Researcher: The binder covers a helix, a neighbouring strand and the loop between them on a DUF2188 domain-containing protein from an unclassified Methylobacterium. It is an antibody Fv with heavy (HC) and light (LC) chains, each numbered sequentially.

Target: MARERFTVNPNGDKGWTVKKGGAVIANTATQEDGIDRAVTAAKKVENGGGKAQVLIKNREGKVRDERTYGDDPNPPKG

Starting binder: VH: EVQLQESGAELMKPGASVKISCKATGYINEHSRIEWIKQRPGHSLEWIGEIVLQSGSAYYNEKVKGKVTFTADASSNTAYMQLSSLTSEDSAVYYCARKLNGRIYWGQGTTLTVSS VL: DIELTQSPATLSVTPGDSVSLSCRASQSIHEDLHWYQQKSHESPRLLIKYADTLMSGIPSRFSGSGSGTDFTLSINSVETEDFGVYFCQQTSSYPLTFGGGTKLDIK

A model of the two together, with the target as the first chain:
Amino acid sequence: MARERFTVNPNGDKGWTVKKGGAVIANTATQEDGIDRAVTAAKKVENGGGKAQVLIKNREGKVRDERTYGDDPNPPKG
Amino acid sequence: EVQLQESGAELMKPGASVKISCKATGYINEHSRIEWIKQRPGHSLEWIGEIVLQSGSAYYNEKVKGKVTFTADASSNTAYMQLSSLTSEDSAVYYCARKLNGRIYWGQGTTLTVSS
Amino acid sequence: DIELTQSPATLSVTPGDSVSLSCRASQSIHEDLHWYQQKSHESPRLLIKYADTLMSGIPSRFSGSGSGTDFTLSINSVETEDFGVYFCQQTSSYPLTFGGGTKLDIK
């Protein structure tokens, strides 16, 4: 089962874009709103039995955070 | 528990200035923001802008340029909105709001009345 | 600025009726449209975020749909506690904006 990839990307001085794969699914004024939009979409994939990840980029376009959904990973030691 | 507590109702004369406060409780970090929203009686909600509590970085709706100034006191997690040169058009309820963990929390509203 | 136009301005119904409220954006906002309920003398309450995501604790008779420019809030079998004003809001770009509201009144 392929993992759905959501990215939260800077959009110049106009805010942020959220993409599913390569397709834009939202433009948001703040990164916080973009992250929430992506996480909301990823949780919907997880609730439907799928797998997803959210990649959060900084203002220079480099990934600074990654969140994974649906891999029910065994937590580290606890 | 997350709460936003606003300062009490204000009765002001035209031309005066007023400062409304919003104290936030609950989890606060360097990204935590307070939004300000105006609602005149019988009108819709108008987004005024926002401020980051710990840095004081602010963004204003262009429509309120010159009317509104945001400040914040990081040590008390309190945001302030100052309105200057008051007119009757400033009479409204002013809400503060905050997003946390995918939810939005609202203050109780501060009623401002500007009358001669 | 992105304008949100809500219609109708007022909708009078009897409890048990089902209703739909419209919000239209002046340009595409994808699904960055949220619905609030406001009762007299209360702060707004978020019902639905991102067009169709029902917030925890909101009754399932509320639902949302739409994308791009045309959005709908639906209430199946209106209850007496549902009367009040409903606002849509966009978060796609600064400044954030609200629609003019739809007042849901008892007939």

Modeller: Every structure and binding effect we discuss is a computed prediction, not a measurement.

Researcher: LC T53 packs against target T40 and hydrogen-bonds to K44, while LC Y94 rests on target A29 and T30. Does LC T53D/Y94D leave predicted binding intact?

Modeller: No, it impairs it. The binder shifts pose: LC D53 has no steady partner, and LC D94 forms salt bridges with target K62 and R64, near the like-charged E60. The new charges apparently cannot replace the original packing.

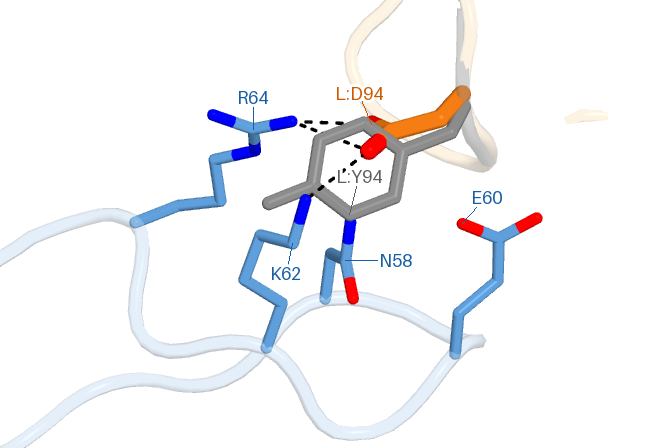
LC Y94D near target E60, K62 and R64, with the old binder overlaid on the new pose (old side chain gray, new orange, target blue). Here and below, any dashes link polar atoms that lie close in one sampled model; some don't hold up in repeat predictions, and the text doesn't count them.

Researcher: LC Y50 lies against target D36, R37 and T40, hydrogen-bonding to D36 and the R37 backbone. Imagine LC Y50A/Y94N, which also replaces the tyrosine on the target loop. How would affinity compare?

Modeller: Predicted affinity is far lower, and no reliable pose emerges. Removing both rings probably costs too much contact surface.

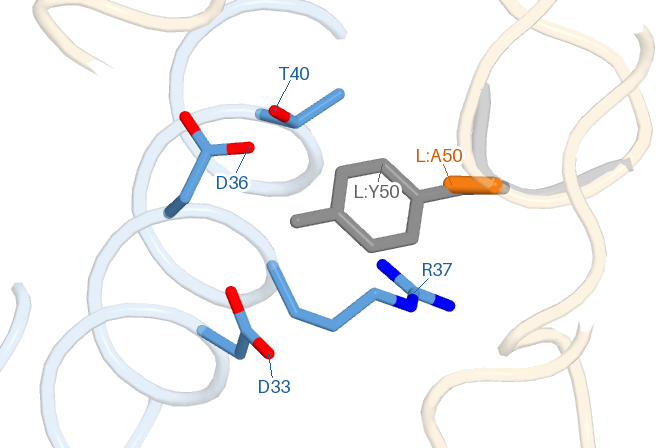
LC Y50A overlaid on the parent pose, beside target D36, R37 and T40.

Researcher: LC D52 forms a salt bridge with target K44. Would LC Y50Q/D52R be expected to raise or lower binding?

Modeller: Lower it greatly, again without a dependable pose. Glutamine lacks tyrosine's flat face, and arginine may repel target K44.

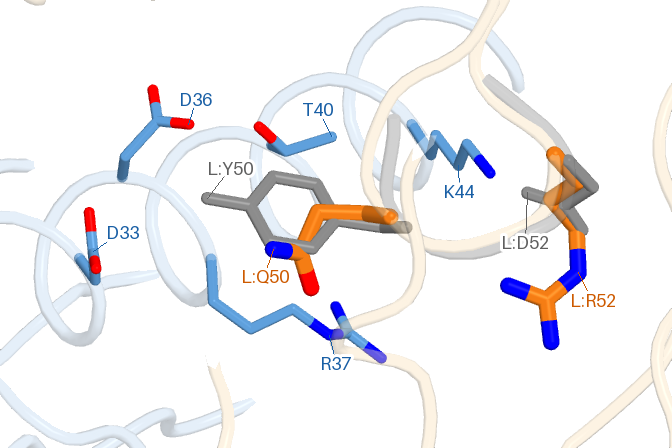
LC Y50Q/D52R overlaid on the parent pose, beside target D36, R37, T40 and K44.

Researcher: HC N101 has no steady contact, and LC D32 grazes target A26, N27, T28 and R37. Is predicted binding diminished with HC N101G/LC D32V?

Modeller: No, it is greatly enhanced, and this becomes the parent sequence. LC V32 packs on target A26, HC Y59 reaches target K14, and HC G101 makes no lasting contact. Valine plausibly suits the strand better than a poorly paired charge, though the glycine could contribute.

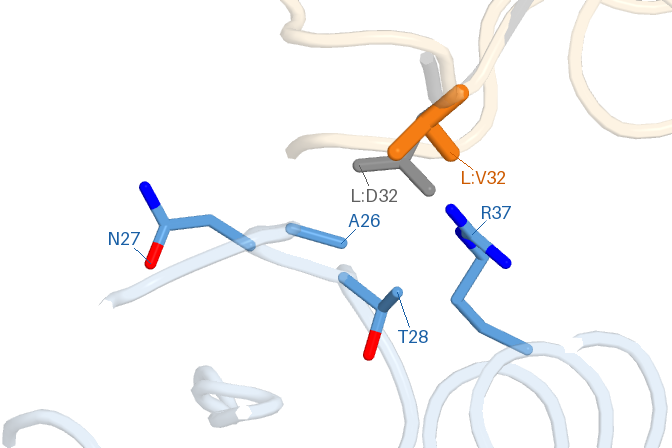
LC D32V beside target A26, N27, T28 and R37.

Researcher: LC S92 hydrogen-bonds to the backbone of target N27 and A29, and LC T53 touches target T40 and K44. Is predicted binding enhanced by LC T53D/S92H?

Modeller: No, it is sharply diminished. Both new residues pack against the target, and the A29 backbone bond survives, but the hydrogen bonds to N27 and K44 disappear. Either loss could matter.

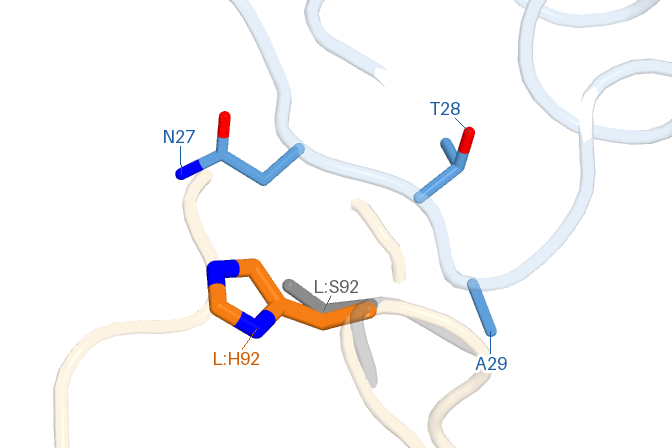
LC S92H beside target N27, T28 and A29.

Researcher: HC S55 and S57 have no steady target contact. What is the expected affinity change for HC S55T/S57N?

Modeller: None to speak of, so the parent sequence stays. Neither new side chain engages the target, which likely explains it.

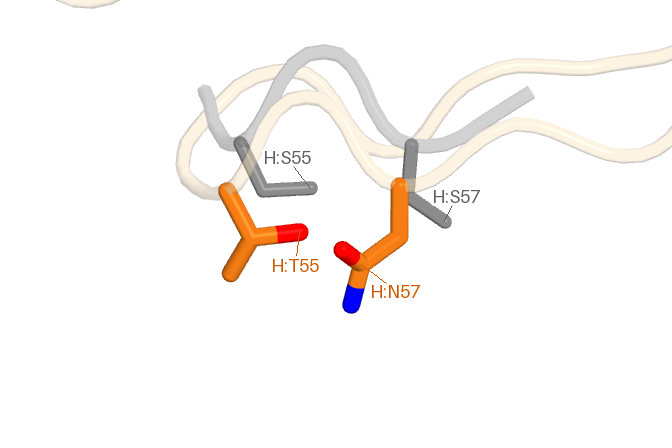
HC S55T/S57N, with no target residue close enough to draw.

Researcher: LC V32 sits on target A26, and LC Y50 now also bonds to the target D33 backbone. Does LC V32I/Y50K leave predicted binding intact?

Modeller: No, it impairs it severely, leaving no trustworthy pose. Lysine might pair with target D36, but it lacks the ring and would sit near R37. The bulkier isoleucine may contribute too.

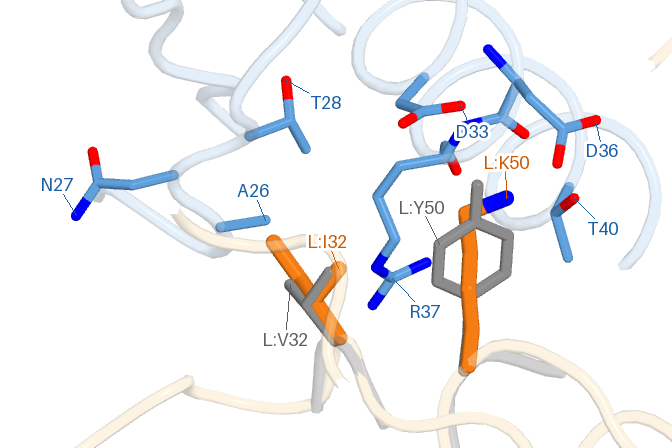
LC V32I/Y50K overlaid on the parent pose, beside target A26, D36, R37 and T40.

Researcher: HC H31 has no steady contact, and in the current parent LC E31 only brushes target I25 and R37. Imagine HC H31N/LC E31D. How would affinity compare?

Modeller: Predicted affinity is higher, making this the parent sequence. LC D31 forms a salt bridge with target R37, HC N31 has no stable partner, and HC Y59 leaves target K14. The shorter acid may position its charge better, although neither substitution is tested alone.

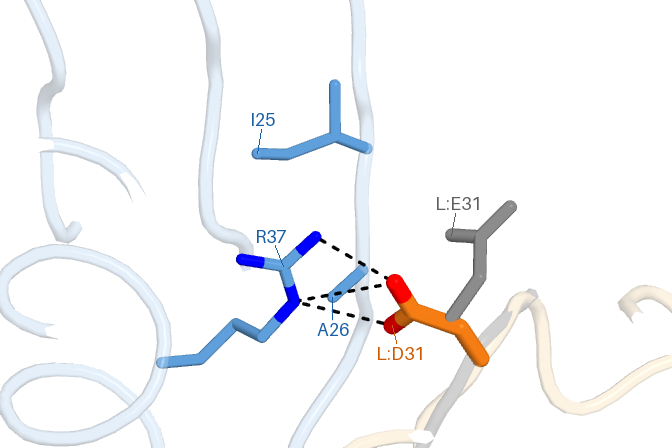
LC E31D beside target I25, A26 and R37.

Researcher: LC S93 skims target A29, while LC Y50 spans the target helix. Would LC Y50E/S93A be expected to raise or lower binding?

Modeller: Lower it, most likely. LC A93 still skims A29. LC E50 packs on target D36 and R37 and hydrogen-bonds to T40, but brings negative charge close to D36. Packing also shifts elsewhere, with LC V32 leaving target A26. Even a well-connected glutamate seems a poor substitute for the ring.

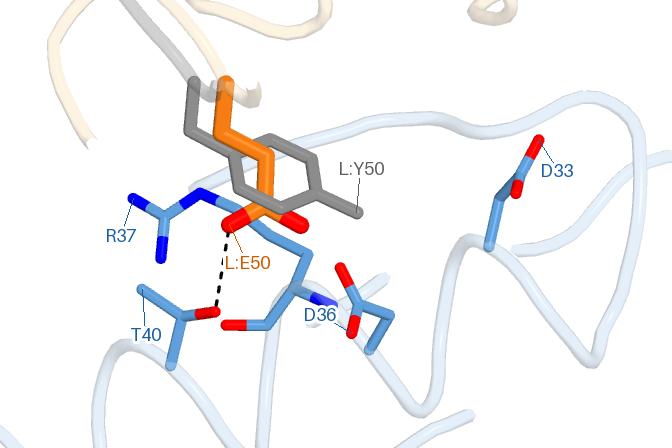
LC Y50E beside target D33, D36, R37 and T40.

Researcher: HC R33 packs on target T30 and forms a salt bridge with E32; LC Y94 covers target A29 and T30. Is predicted binding diminished with HC R33A/LC Y94W?

Modeller: Yes, it is diminished. LC W94 keeps the packing and adds a hydrogen bond to the target A29 backbone, but HC A33 loses both contacts. The missing arginine is the likelier cause.

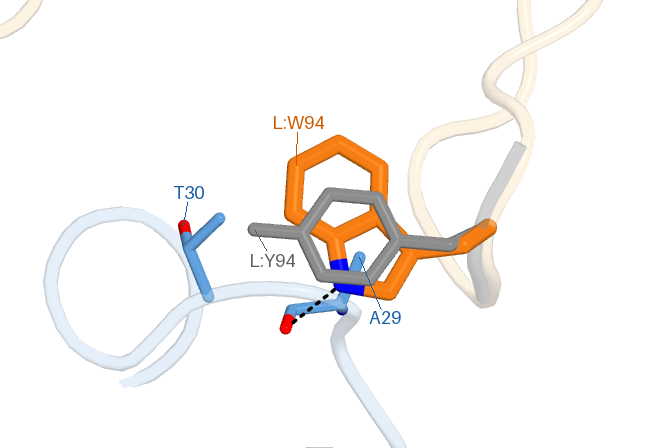
LC Y94W beside target A29 and T30.

Researcher: Take that same arginine, and the serine bonded to target N27 and A29. Is predicted binding enhanced by HC R33K/LC S92F?

Modeller: No, it is diminished. HC K33 hardly reaches target T30 and loses the salt bridge, suggesting that positive charge alone is insufficient. LC F92 packs on target N27 without hydrogen-bonding to it. LC H30 takes up that bond but leaves target I25.

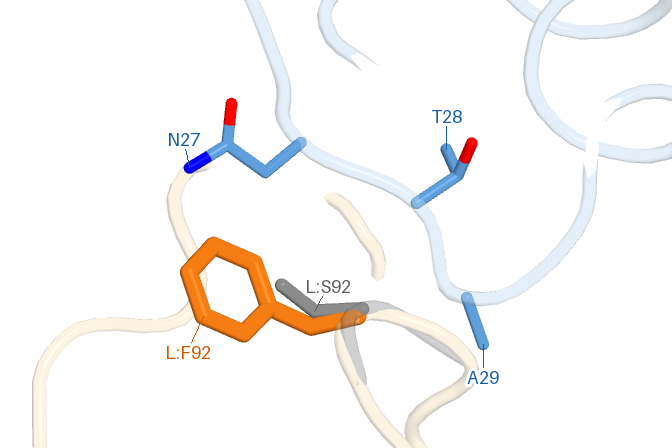
LC S92F beside target N27, T28 and A29.

Researcher: LC D31 pairs with target R37, and LC V32 now packs on target A26 and T28. What is the expected affinity change for LC D31E/V32I?

Modeller: A decrease. LC E31 keeps the salt bridge, and LC I32 keeps the packing while also reaching target R37. The contacts don't explain the drop; perhaps the larger side chains fit less comfortably.

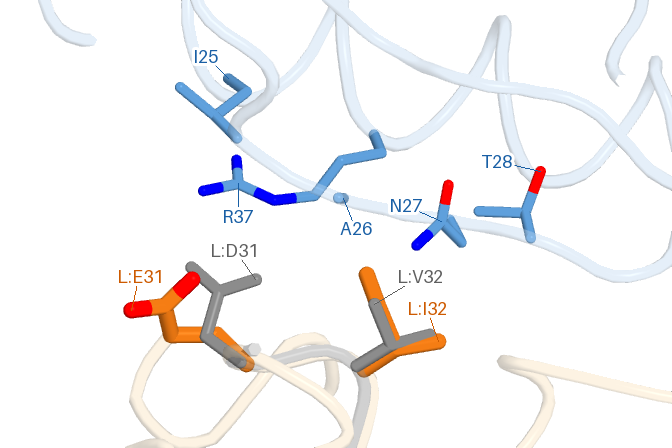
LC D31E/V32I beside target A26, T28 and R37.

Researcher: LC S92 bonds to target N27 and A29, with LC S93 just grazing A29. Does LC S92L/S93M leave predicted binding intact?

Modeller: No, it impairs it greatly. LC M93 remains peripheral, LC L92 trades the N27 hydrogen bond for packing, and LC V32 loses target A26. Histidine, phenylalanine and leucine all give up that bond, suggesting a site suited to serine's small hydroxyl-bearing side chain.

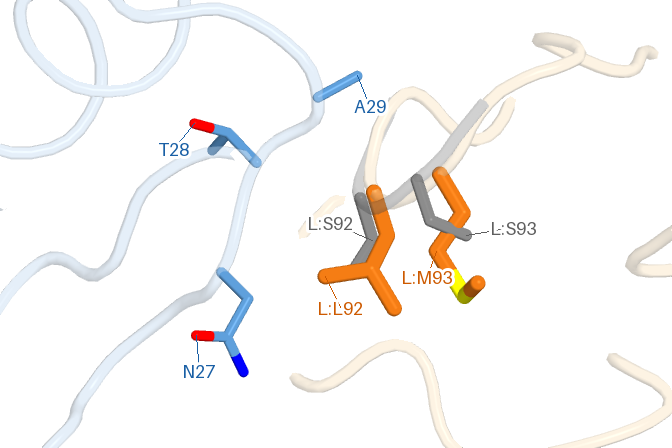
LC S92L/S93M beside target N27, T28 and A29.

Researcher: Neither HC S57 nor HC I104 touches the target steadily. Imagine HC S57D/I104V. How would affinity compare?

Modeller: Predicted affinity is roughly unchanged, and the parent sequence stays. Both positions remain out of steady contact, so even the added charge seems to matter little.

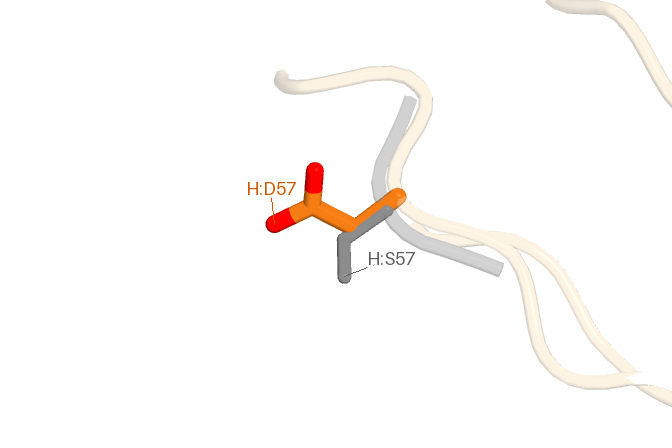
HC S57D, with no target residue close enough to draw.

Researcher: LC T91 makes a backbone-to-backbone hydrogen bond with target A29, and LC D31 has its salt bridge to target R37. Would LC D31N/T91A be expected to raise or lower binding?

Modeller: Lower it substantially. LC A91 keeps the backbone bond and HC Y59 regains target K14, but LC N31 offers R37 only a neutral hydrogen bond. Losing the charge pair is a plausible cause, though threonine may also support its own loop.

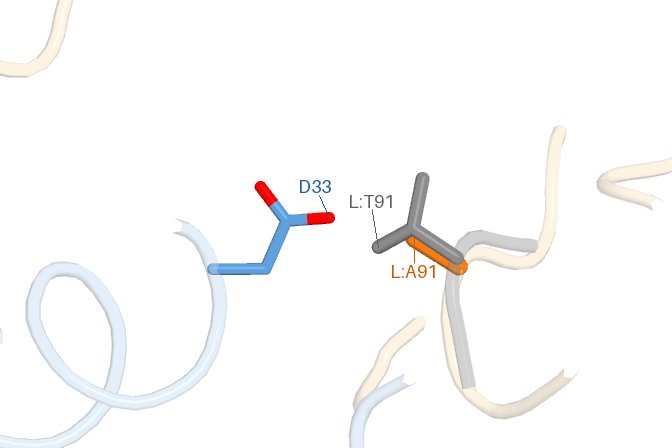
LC T91A beside target D33.

Researcher: Which design comes out best overall?

Modeller: The one carrying HC H31N/N101G and LC E31D/D32V. It has a confidently modelled interface and is predicted to bind far better than the starting binder.

Final binder: VH: EVQLQESGAELMKPGASVKISCKATGYINENSRIEWIKQRPGHSLEWIGEIVLQSGSAYYNEKVKGKVTFTADASSNTAYMQLSSLTSEDSAVYYCARKLGGRIYWGQGTTLTVSS VL: DIELTQSPATLSVTPGDSVSLSCRASQSIHDVLHWYQQKSHESPRLLIKYADTLMSGIPSRFSGSGSGTDFTLSINSVETEDFGVYFCQQTSSYPLTFGGGTKLDIK

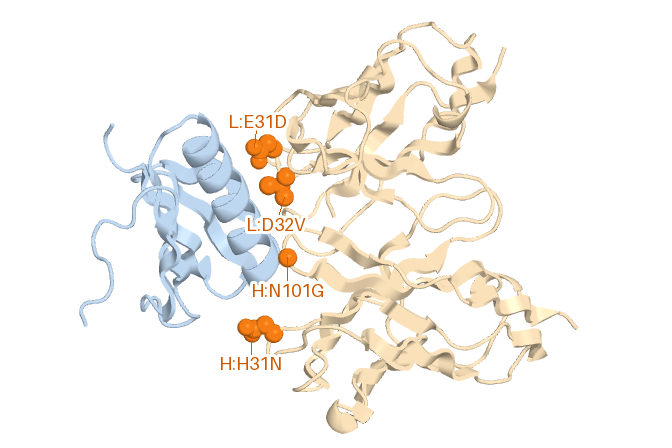
The final complex, with the target pale blue, the binder pale orange and side chains differing from the start as orange spheres.

Researcher: What does this target want from a binder?

Modeller: On the helix, the predictions favor tyrosine at LC 50 amid complementary charges: HC R33 for target E32, HC K99 for target D33, LC K49 for target D36, LC D31 for target R37 and LC D52 for target K44. LC T53 adds packing and a hydrogen bond there.

Along the strand and loop, they favor a compact hydrophobic valine at LC 32, serine at LC 92 and an aromatic ring at LC 94. LC H30 packs on the strand, while the backbone at LC 91 and 92 bonds to target A29.

They disfavor replacing LC Y50 or HC R33, enlarging LC S92, neutralizing LC D31, or putting aspartate at LC 53. The substitutions at HC 55, 57 and 104 make little difference. Since every mutant pairs two substitutions, these individual preferences remain inferences.